User: An arginine near the start of the S23 ribosomal protein marks the site for this 94-residue minibinder.

Target: MSRKYQRLNVWQDAMELAEKVYLITRNFPDEERYGLSQQMRRASVSIASNIAEGSGRGTDKDFVRFLHMARGSLQELETQLFLSSRLAFHEELEKLSQDVDHIYAMLNNLIQALKSA

Starting binder: STSEEEILALSEEEQIEKAKRLAARVKDLLDKIDALDSDADAEERAELTKQAGEAQGELLLVLYRSPDNEEVIRQMTGITKELGRRVTESNRNQ

In silico complex, binder last:
């Protein structure tokens, strides 16, 4: 029996995005190990973690609040993807931006559905 | 509405049918968006894209709030993932 949050495509896709972030940051310069690499990994994990934590709260209002935090972490990661691309640390901006846009749209649609319920 | 009370009042079969109707609605809206001429239909495209997003959100909630039936959840999760990617692509083309 799976947890309710695990049924959500937005959580599954956030987990996949985090995996991709771990893979691309593996190739960043060593001086970024505790800098941009670590920050991006933390932001990517926070997206899925906030979705899961919001689901574990007792109300839709709390779930919405945590989904907003997940969206904030997603935008933080998006900024870091643009920056790391400008620094030529990776060549994955276009592909990963599609994943970010996908999760952003699903977060917004889920938030709106919860508010309308 | 996709309220928890409303969904829990449905039988398991009724919940599956609601999810299928929502998925079909998302697909229909996306097909209409794909059939529009580019910039000449911008206002209609924006309205249809909004409706597709709303239907996708409702579908996500129906699946989230359904009683635990792993076979049904597995089938619907695949459908929602595919349709969600199409909704995202439609949003980017605005």
């Amino acid at each position: 029996m799976s947890r309710k949050y695990q049924r959500l495509n937005v959580w599954q896709d956030a987990m996949e995005l985090a995996e991709k972030v771990y893979l691309i940051t593996r190739n960043f310069p060593d001086e970024e190990r505790y800098g941009l690499s670590q920050q991006m990994r933390r932001a990517s994990v926070s997206i899925a973690s906030n979705i899961a934590e919001g689901s574990g709260r007792g109300t839709d209002k709390d779930f919405v609040r945590f989904l907003h935090m997940a969206r904030g972490s997603l935008q933080e990661l998006e900024t870091q993807l643009f920056l790391s691309s400008r620094l030529a640390f990776h060549e994955e901006l276009e592909k990963l931006s599609q994943d970010v846009d996908h999760i952003y749209a699903m977060l917004n649609n889920l938030i709106q559905a919860l508010k309308s319920a | 509405s996709t309220s928890e009370e409303e969904i829990l009042a449905l039988s398991e079969e009724e919940q599956i049918e609601k999810a299928k109707r929502l998925a079909a609605r998302v697909k229909d809206l996306l097909d209409k968006i794909d059939a529009l001429d580019s910039d000449a239909d911008a206002e209609e495209r924006a309205e249809l894209t909004k409706q597709a997003g709303e239907a996708q959100g409702e579908l996500l909630l129906v699946l989230y709030r359904s009683p635990d039936n792993e076979e049904v959840i597995r089938q619907m999760t695949g459908i929602t993932k595919e349709l969600g990617r199409r909704v995202t692509e439609s949003n980017r083309n605005q």

How do they meet?

Expert: All structures and binding effects here are computed predictions, not experimental findings. The binder's third and fourth helices face target Arg7, Asn9, His102 and Asn109, along with a hydrophobic patch around Leu8, Phe63, Leu110 and Leu114. Each trial is compared with the parent sequence, the best design so far.

User: Binder Gly53 grazes target Asn109, and Gln56 hydrogen-bonds to it. Binder Tyr64 lies against Lys4, Leu8 and Phe63 and hydrogen-bonds to Ser55 and Arg7. What do G53N, Q56Y and Y64F do to binding?

Expert: They greatly weaken predicted binding. No reliable pose emerges, so the contacts cannot show which edit is responsible.

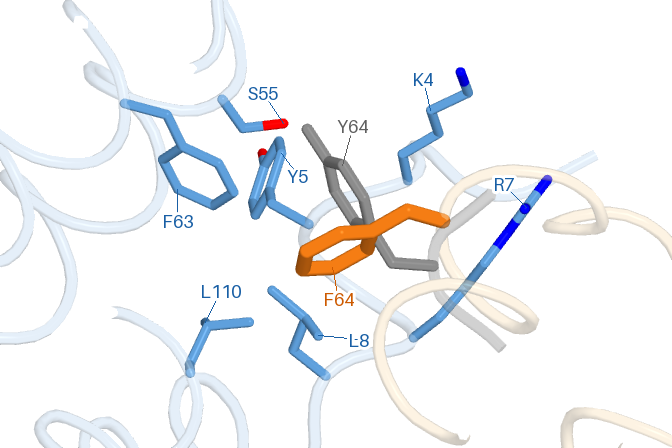
Y64F is overlaid on the parent pose near target Leu8, Ser55 and Phe63, with the old side chain gray, the new orange and target residues blue. Each close-up shows one of several predicted models, with close polar atoms joined by dashes; some don't hold up in repeat predictions, and the text doesn't count them.

User: Binder Gln56 bonds to target Asn109, Asp68 forms a salt bridge with Arg7, and Gly84 brushes His102. Do Q56N, D68Q and G84H hurt binding?

Expert: Yes, they hurt predicted binding. His84 reaches target Met106, but the shorter Asn56 loses its hydrogen bond and neutral Gln68 leaves Arg7. Backbone bonds to Arg7 and Asn9 also go, and these losses probably outweigh the gain.

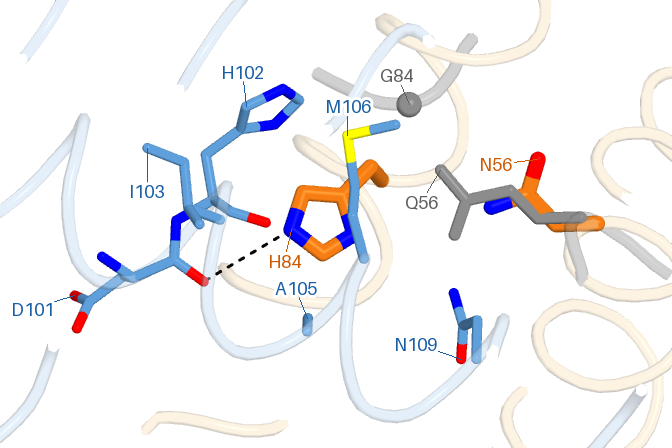
G84H and Q56N appear with target His102, Met106 and Asn109.

User: Binder Tyr64 occupies the patch at target Leu8, loop residue Pro67 skims Arg7, and Glu70 has no lasting contact. Say what Y64M, P67A and E70D do to the interaction.

Expert: They tighten the modelled interaction and enter the parent sequence. Met64 keeps the packing against Lys4, Leu8 and Phe63 but loses Ser55, while Ala67 and Asp70 add no contacts. Binder Leu63 gains a backbone bond to Arg7. Removing proline may let the loop settle, though no edit is isolated.

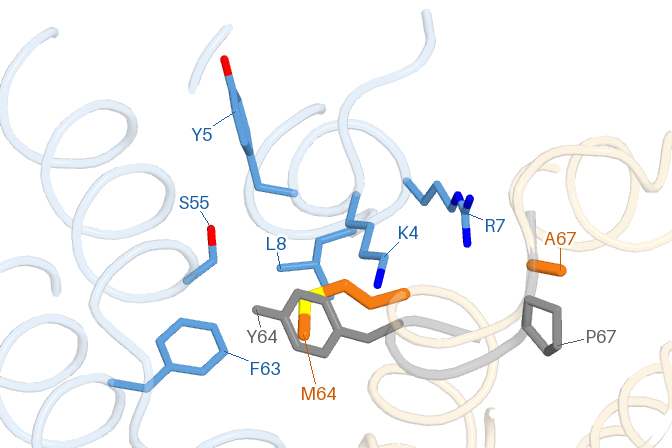
Y64M and P67A appear with target Arg7, Leu8 and Phe63.

User: Binder Leu63 has that backbone bond, and Arg85 grazes target His102. Would ordering L63D with R85S give me a better binder?

Expert: No, a worse one is predicted. Asp63 adds a salt bridge to Arg7, but Ser85 loses touch, and other backbone bonds to Arg7 and Asn9 disappear. The new charge may unsettle its neighbors.

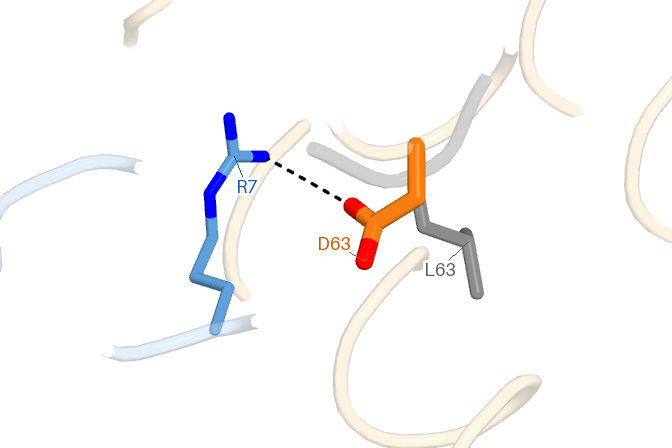
L63D is shown beside target Arg7.

User: Binder Glu4 pairs with target Lys4, Glu58 brushes Ala113, and Leu61 rests on Leu110, Ala113 and Leu114. What do E4P, E58R and L61S do to binding?

Expert: Predicted binding weakens sharply, leaving no dependable pose. Serine is probably too small and polar for that hydrophobic surface, and proline could disturb the first helix.

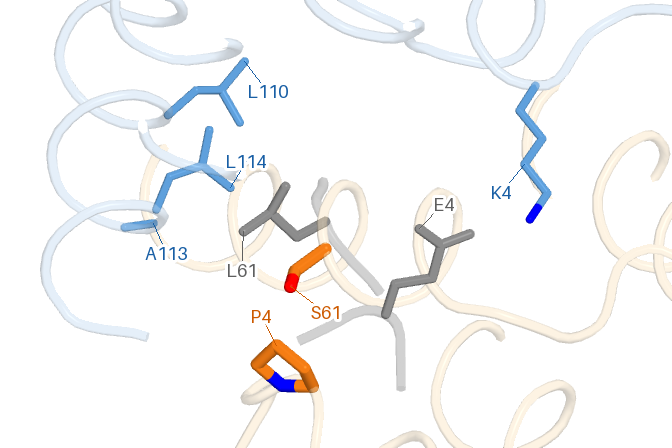
L61S and E4P appear with target Lys4, Leu110, Ala113 and Leu114.

User: Binder Glu58 and Ala67 skim target Ala113 and Arg7 respectively, and Thr80 hydrogen-bonds to Asn9. Do E58G, A67Q and T80Q hurt binding?

Expert: Yes, severely, in the prediction, and the binder's placement becomes uncertain. Glycine may destabilize the third helix, or the longer glutamine may crowd Asn9.

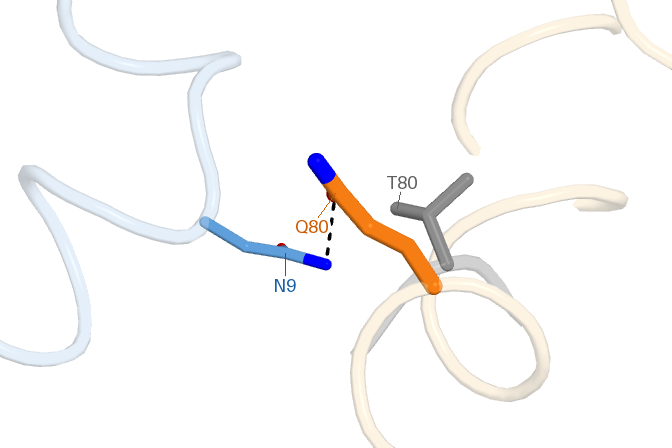
T80Q is shown beside target Asn9.

User: Binder Gly57 lies close to target Asn109, Leu110 and Ala113, while Met64 contacts Lys4, Leu8 and Phe63. Say what G57Y and M64L do to the interaction.

Expert: They greatly loosen the modelled interaction, with no trustworthy pose. Tyrosine may not fit where glycine sits, though the branched leucine could also contribute.

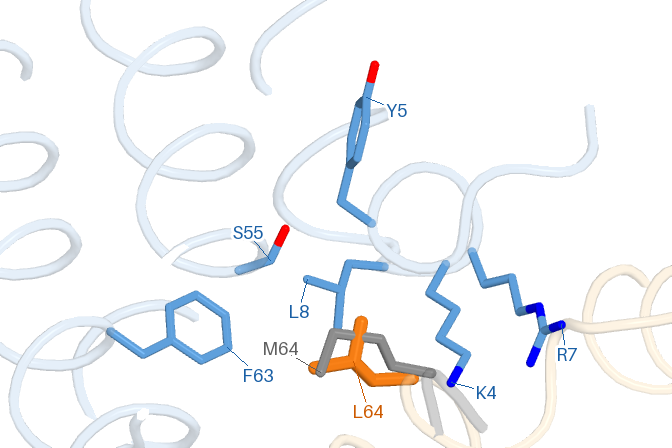
M64L is overlaid on the parent pose near target Lys4, Leu8 and Phe63.

User: Binder Leu61 covers target Leu110 and Leu114, Asp68 pairs with Arg7, and Thr77 has a backbone bond to Asn9. Would ordering L61R, D68Y and T77N give me a better binder?

Expert: No, a far worse one is expected, and no clear pose forms. Placing charge on a hydrophobic surface while removing a salt bridge is a plausible cause.

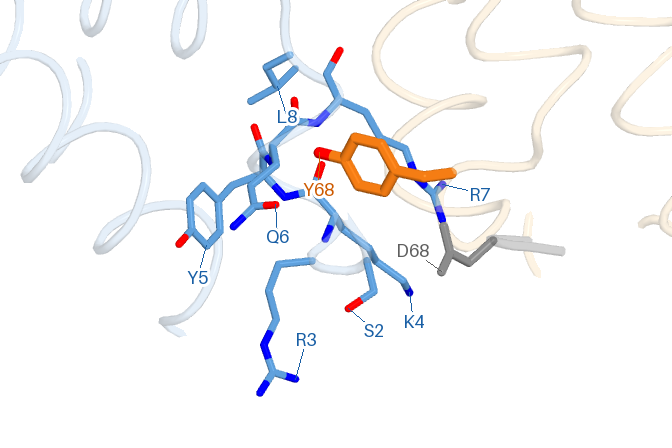
D68Y is overlaid on the parent pose near target Lys4 and Arg7.

User: Starting from those same Leu61 and Thr77 contacts, what do L61Y and T77N do to binding?

Expert: They weaken predicted binding. Tyr61 reaches target Asp60 and Ala117 but leaves Leu110 and Ala113, while Asn77 switches from Asn9 to Arg7. Binder Leu63 and Met64 lose their backbone bonds to Arg7, suggesting a shifted fit.

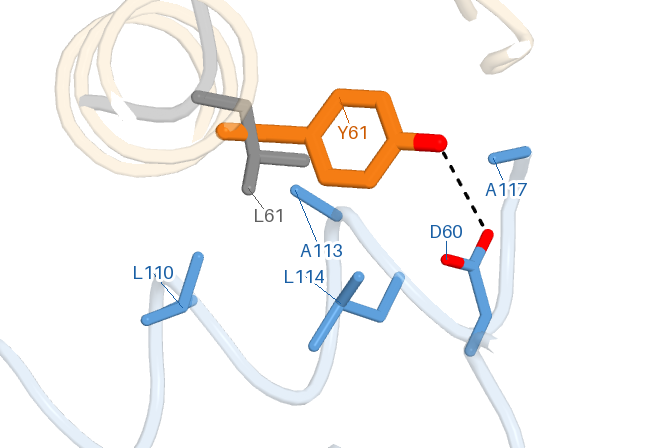
L61Y appears with target Asp60, Leu110, Leu114 and Ala117.

User: Binder Thr2 brushes target Ala113 and Ala117, and Arg92 forms a salt bridge with Asp101. Do T2F and R92N hurt binding?

Expert: Yes, they hurt computed binding. Phe2 finds no stable partner, and Asn92 only grazes Gln98. The lost charge pair is a likely cost.

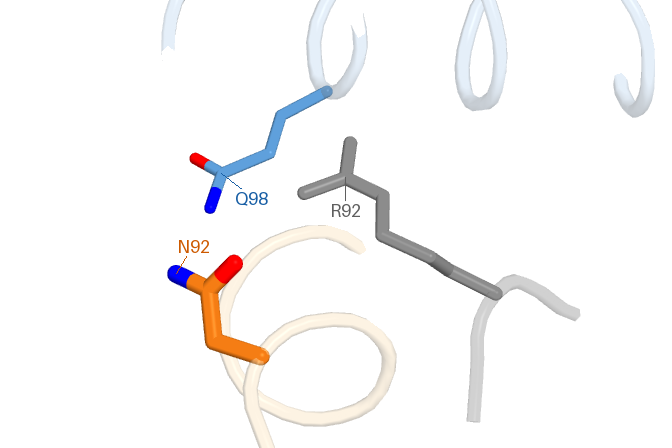
R92N appears near target Gln98, with the old binder overlaid on the new pose.

User: Binder Met64 touches target Lys4, Leu8 and Phe63, while Asp68 and Arg92 pair with Arg7 and Asp101. Say what M64Q, D68W and R92Y do to the interaction.

Expert: They loosen the predicted interaction. Gln64 bonds to Ser55 but gives up Phe63, Trp68 has no steady partner, and Tyr92 merely leans on Asp101. Losing the salt bridges and hydrophobic contact probably matters.

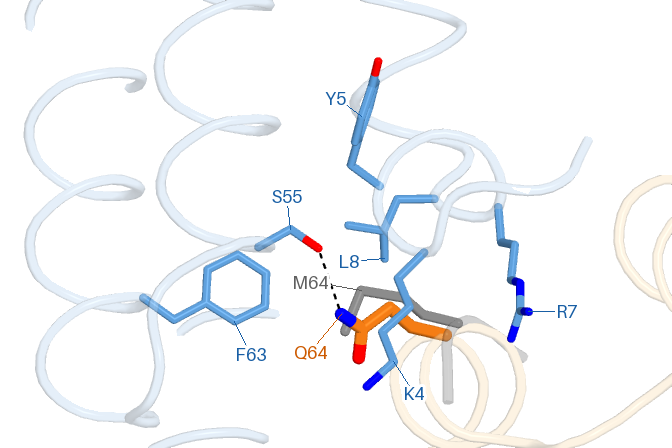
M64Q appears with target Leu8, Ser55 and Phe63.

User: Binder Gly53 only just reaches target Asn109. Would ordering G53A give me a better binder?

Expert: No, the prediction is a worse binder. Ala53 still only skims Asn109, so its methyl group may take up room without offering a hydrogen bond.

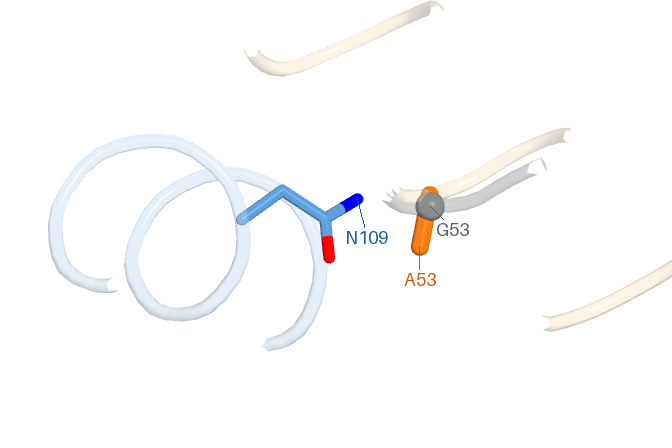
G53A is shown beside target Asn109.

User: At the same glycine beside target Asn109, what does G53N alone do to binding?

Expert: It greatly strengthens predicted binding and joins the parent sequence. Asn53 nestles against Asn109 with side-chain and backbone hydrogen bonds, probably because amides can both donate and accept them. Binder Ala67 and Asp70 now engage Arg7 as Leu63 and Met64 release it. In the first trial, the accompanying edits or the different parent apparently mask this benefit.

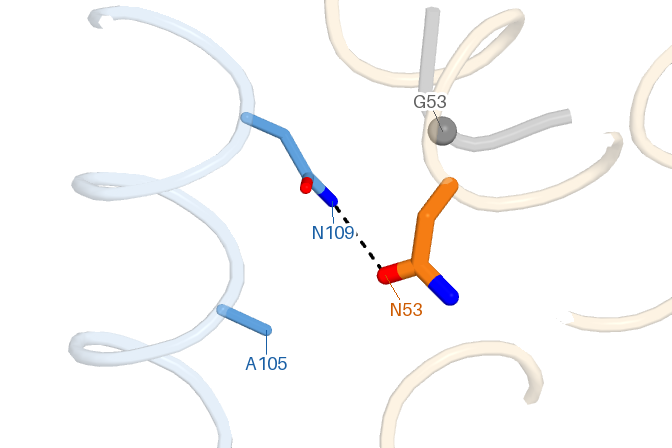
G53N appears with target Ala105 and Asn109.

User: Binder Gln56 hydrogen-bonds to target Asn109, and loop residue Asn69 brushes Arg7. Do Q56L and N69M hurt binding?

Expert: Yes, predicted binding falls steeply. Without a credible pose, a poor fit for leucine cannot be separated from a disturbed loop.

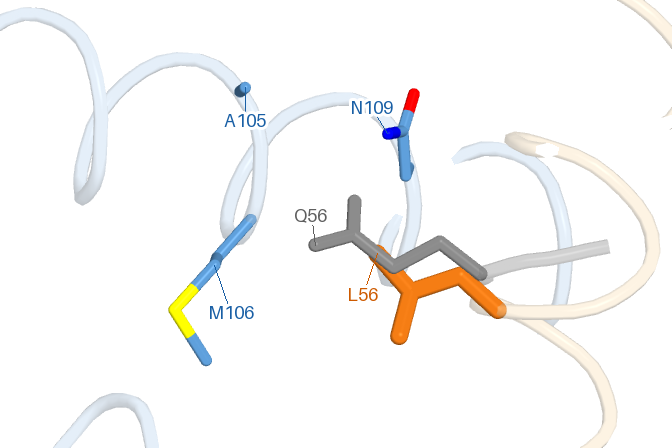
Q56L is overlaid on the parent pose near target Met106 and Asn109.

User: Binder Gln56 still bonds to target Asn109, and Met64 now touches Leu8 and Phe63. Say what Q56M and M64Y do to the interaction.

Expert: They tighten the modelled interaction, and both are carried forward. Met56 trades the hydrogen bond for packing against target Met106. The restored Tyr64 adds Lys4 and bonds to the Ser55 backbone, while binder Leu60 gains Leu110. Fuller hydrophobic coverage probably helps, though neither edit can take sole credit.

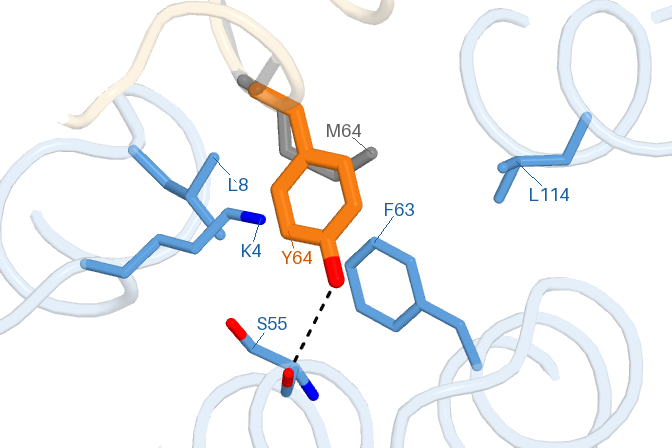
M64Y appears with target Lys4, Leu8, Ser55 and Phe63.

User: Binder Glu58 skims target Ala113, and Thr88 rests on Asp101 and His102. Would ordering E58Q with T88S give me a better binder?

Expert: No, an equivalent one is predicted, so the parent sequence stays. Gln58 still skims Ala113 and Ser88 keeps His102, suggesting these positions tolerate conservative edits.

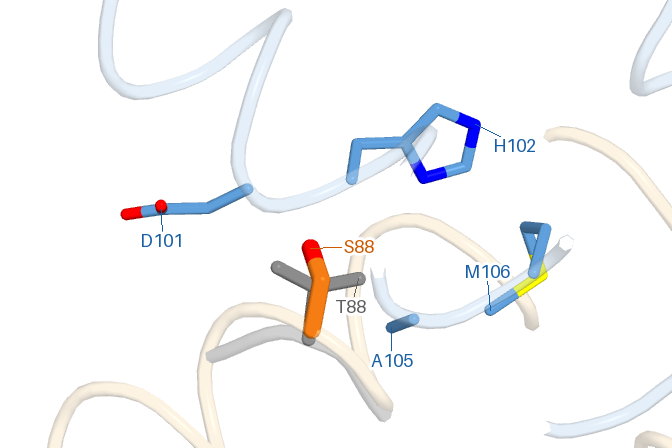
T88S appears with target Asp101 and His102.

User: Binder Asn53 bonds to target Asn109, and Tyr64 spans Lys4, Leu8, Ser55 and Phe63. What do N53T and Y64M do to binding?

Expert: They greatly weaken computed binding. Thr53 hardly reaches Asn109, and Met64 loses Lys4 and Ser55. Threonine seems too short to replace the amide, though both edits may contribute.

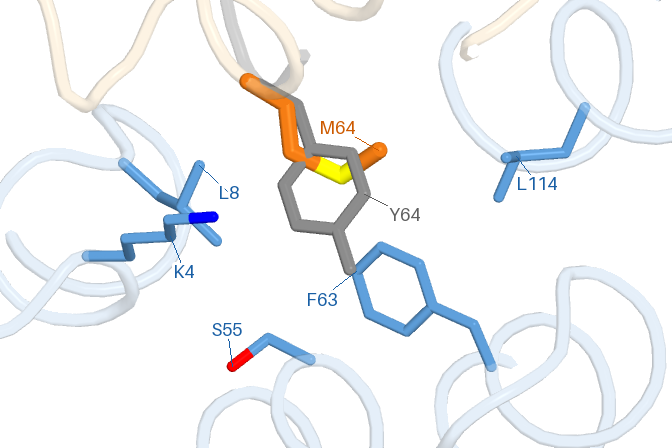
Y64M appears with target Lys4, Leu8, Ser55 and Phe63.

User: With binder Asn53 bonded to target Asn109 and Glu58 grazing Ala113, do N53L and E58F hurt binding?

Expert: Yes, the predicted loss is large. Phe58 settles against Ala113 and Ser116, while Leu53 touches Asn109 without hydrogen bonding. Leucine is about asparagine's size, which suggests that polarity matters here.

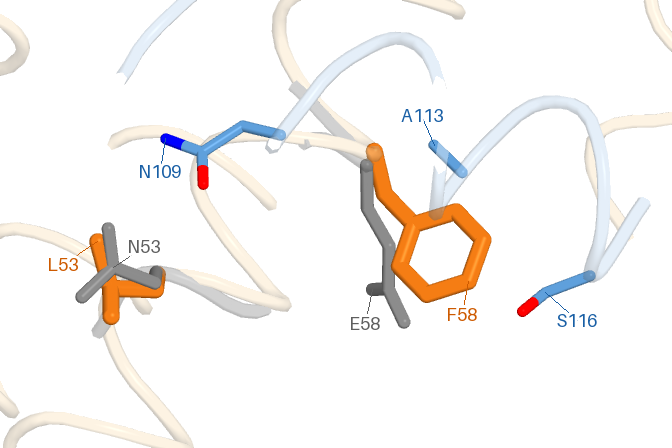
N53L and E58F appear with target Asn109, Ala113 and Ser116.

User: Which design comes out best?

Expert: The one carrying G53N, Q56M, P67A and E70D, predicted to bind far better than the start: STSEEEILALSEEEQIEKAKRLAARVKDLLDKIDALDSDADAEERAELTKQANEAMGELLLVLYRSADNDEVIRQMTGITKELGRRVTESNRNQ

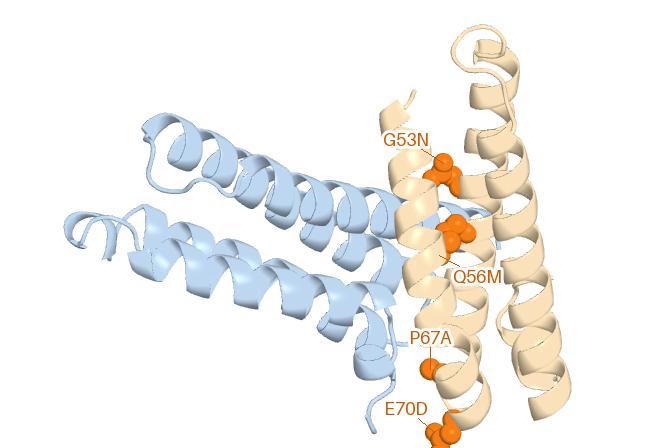
The final complex shows the target in pale blue and the binder in pale orange, with side chains that differ from the start as orange spheres.

User: What does this target want from a binder?

Expert: The predictions most clearly favor asparagine at binder position 53, hydrogen-bonded to target Asn109. They also favor hydrophobic Met56, Leu60 and Leu61 against target Met106, Leu110 and Leu114. At position 64, methionine can cover Leu8 and Phe63, while tyrosine also reaches Ser55.

Around that core, the favored design matches charges: binder Asp70 with target Arg7, Arg65 with Asp60, Lys81 with Asp13 and Glu16, Arg85 with Asp99, and Arg92 with Asp101. Binder Thr77 and Thr80 meet Asn9.

The predictions discourage nonpolar side chains at 53, bulk at 57, polar replacements at 61 and losing the charge at 92, although most of those warnings rest on combined edits.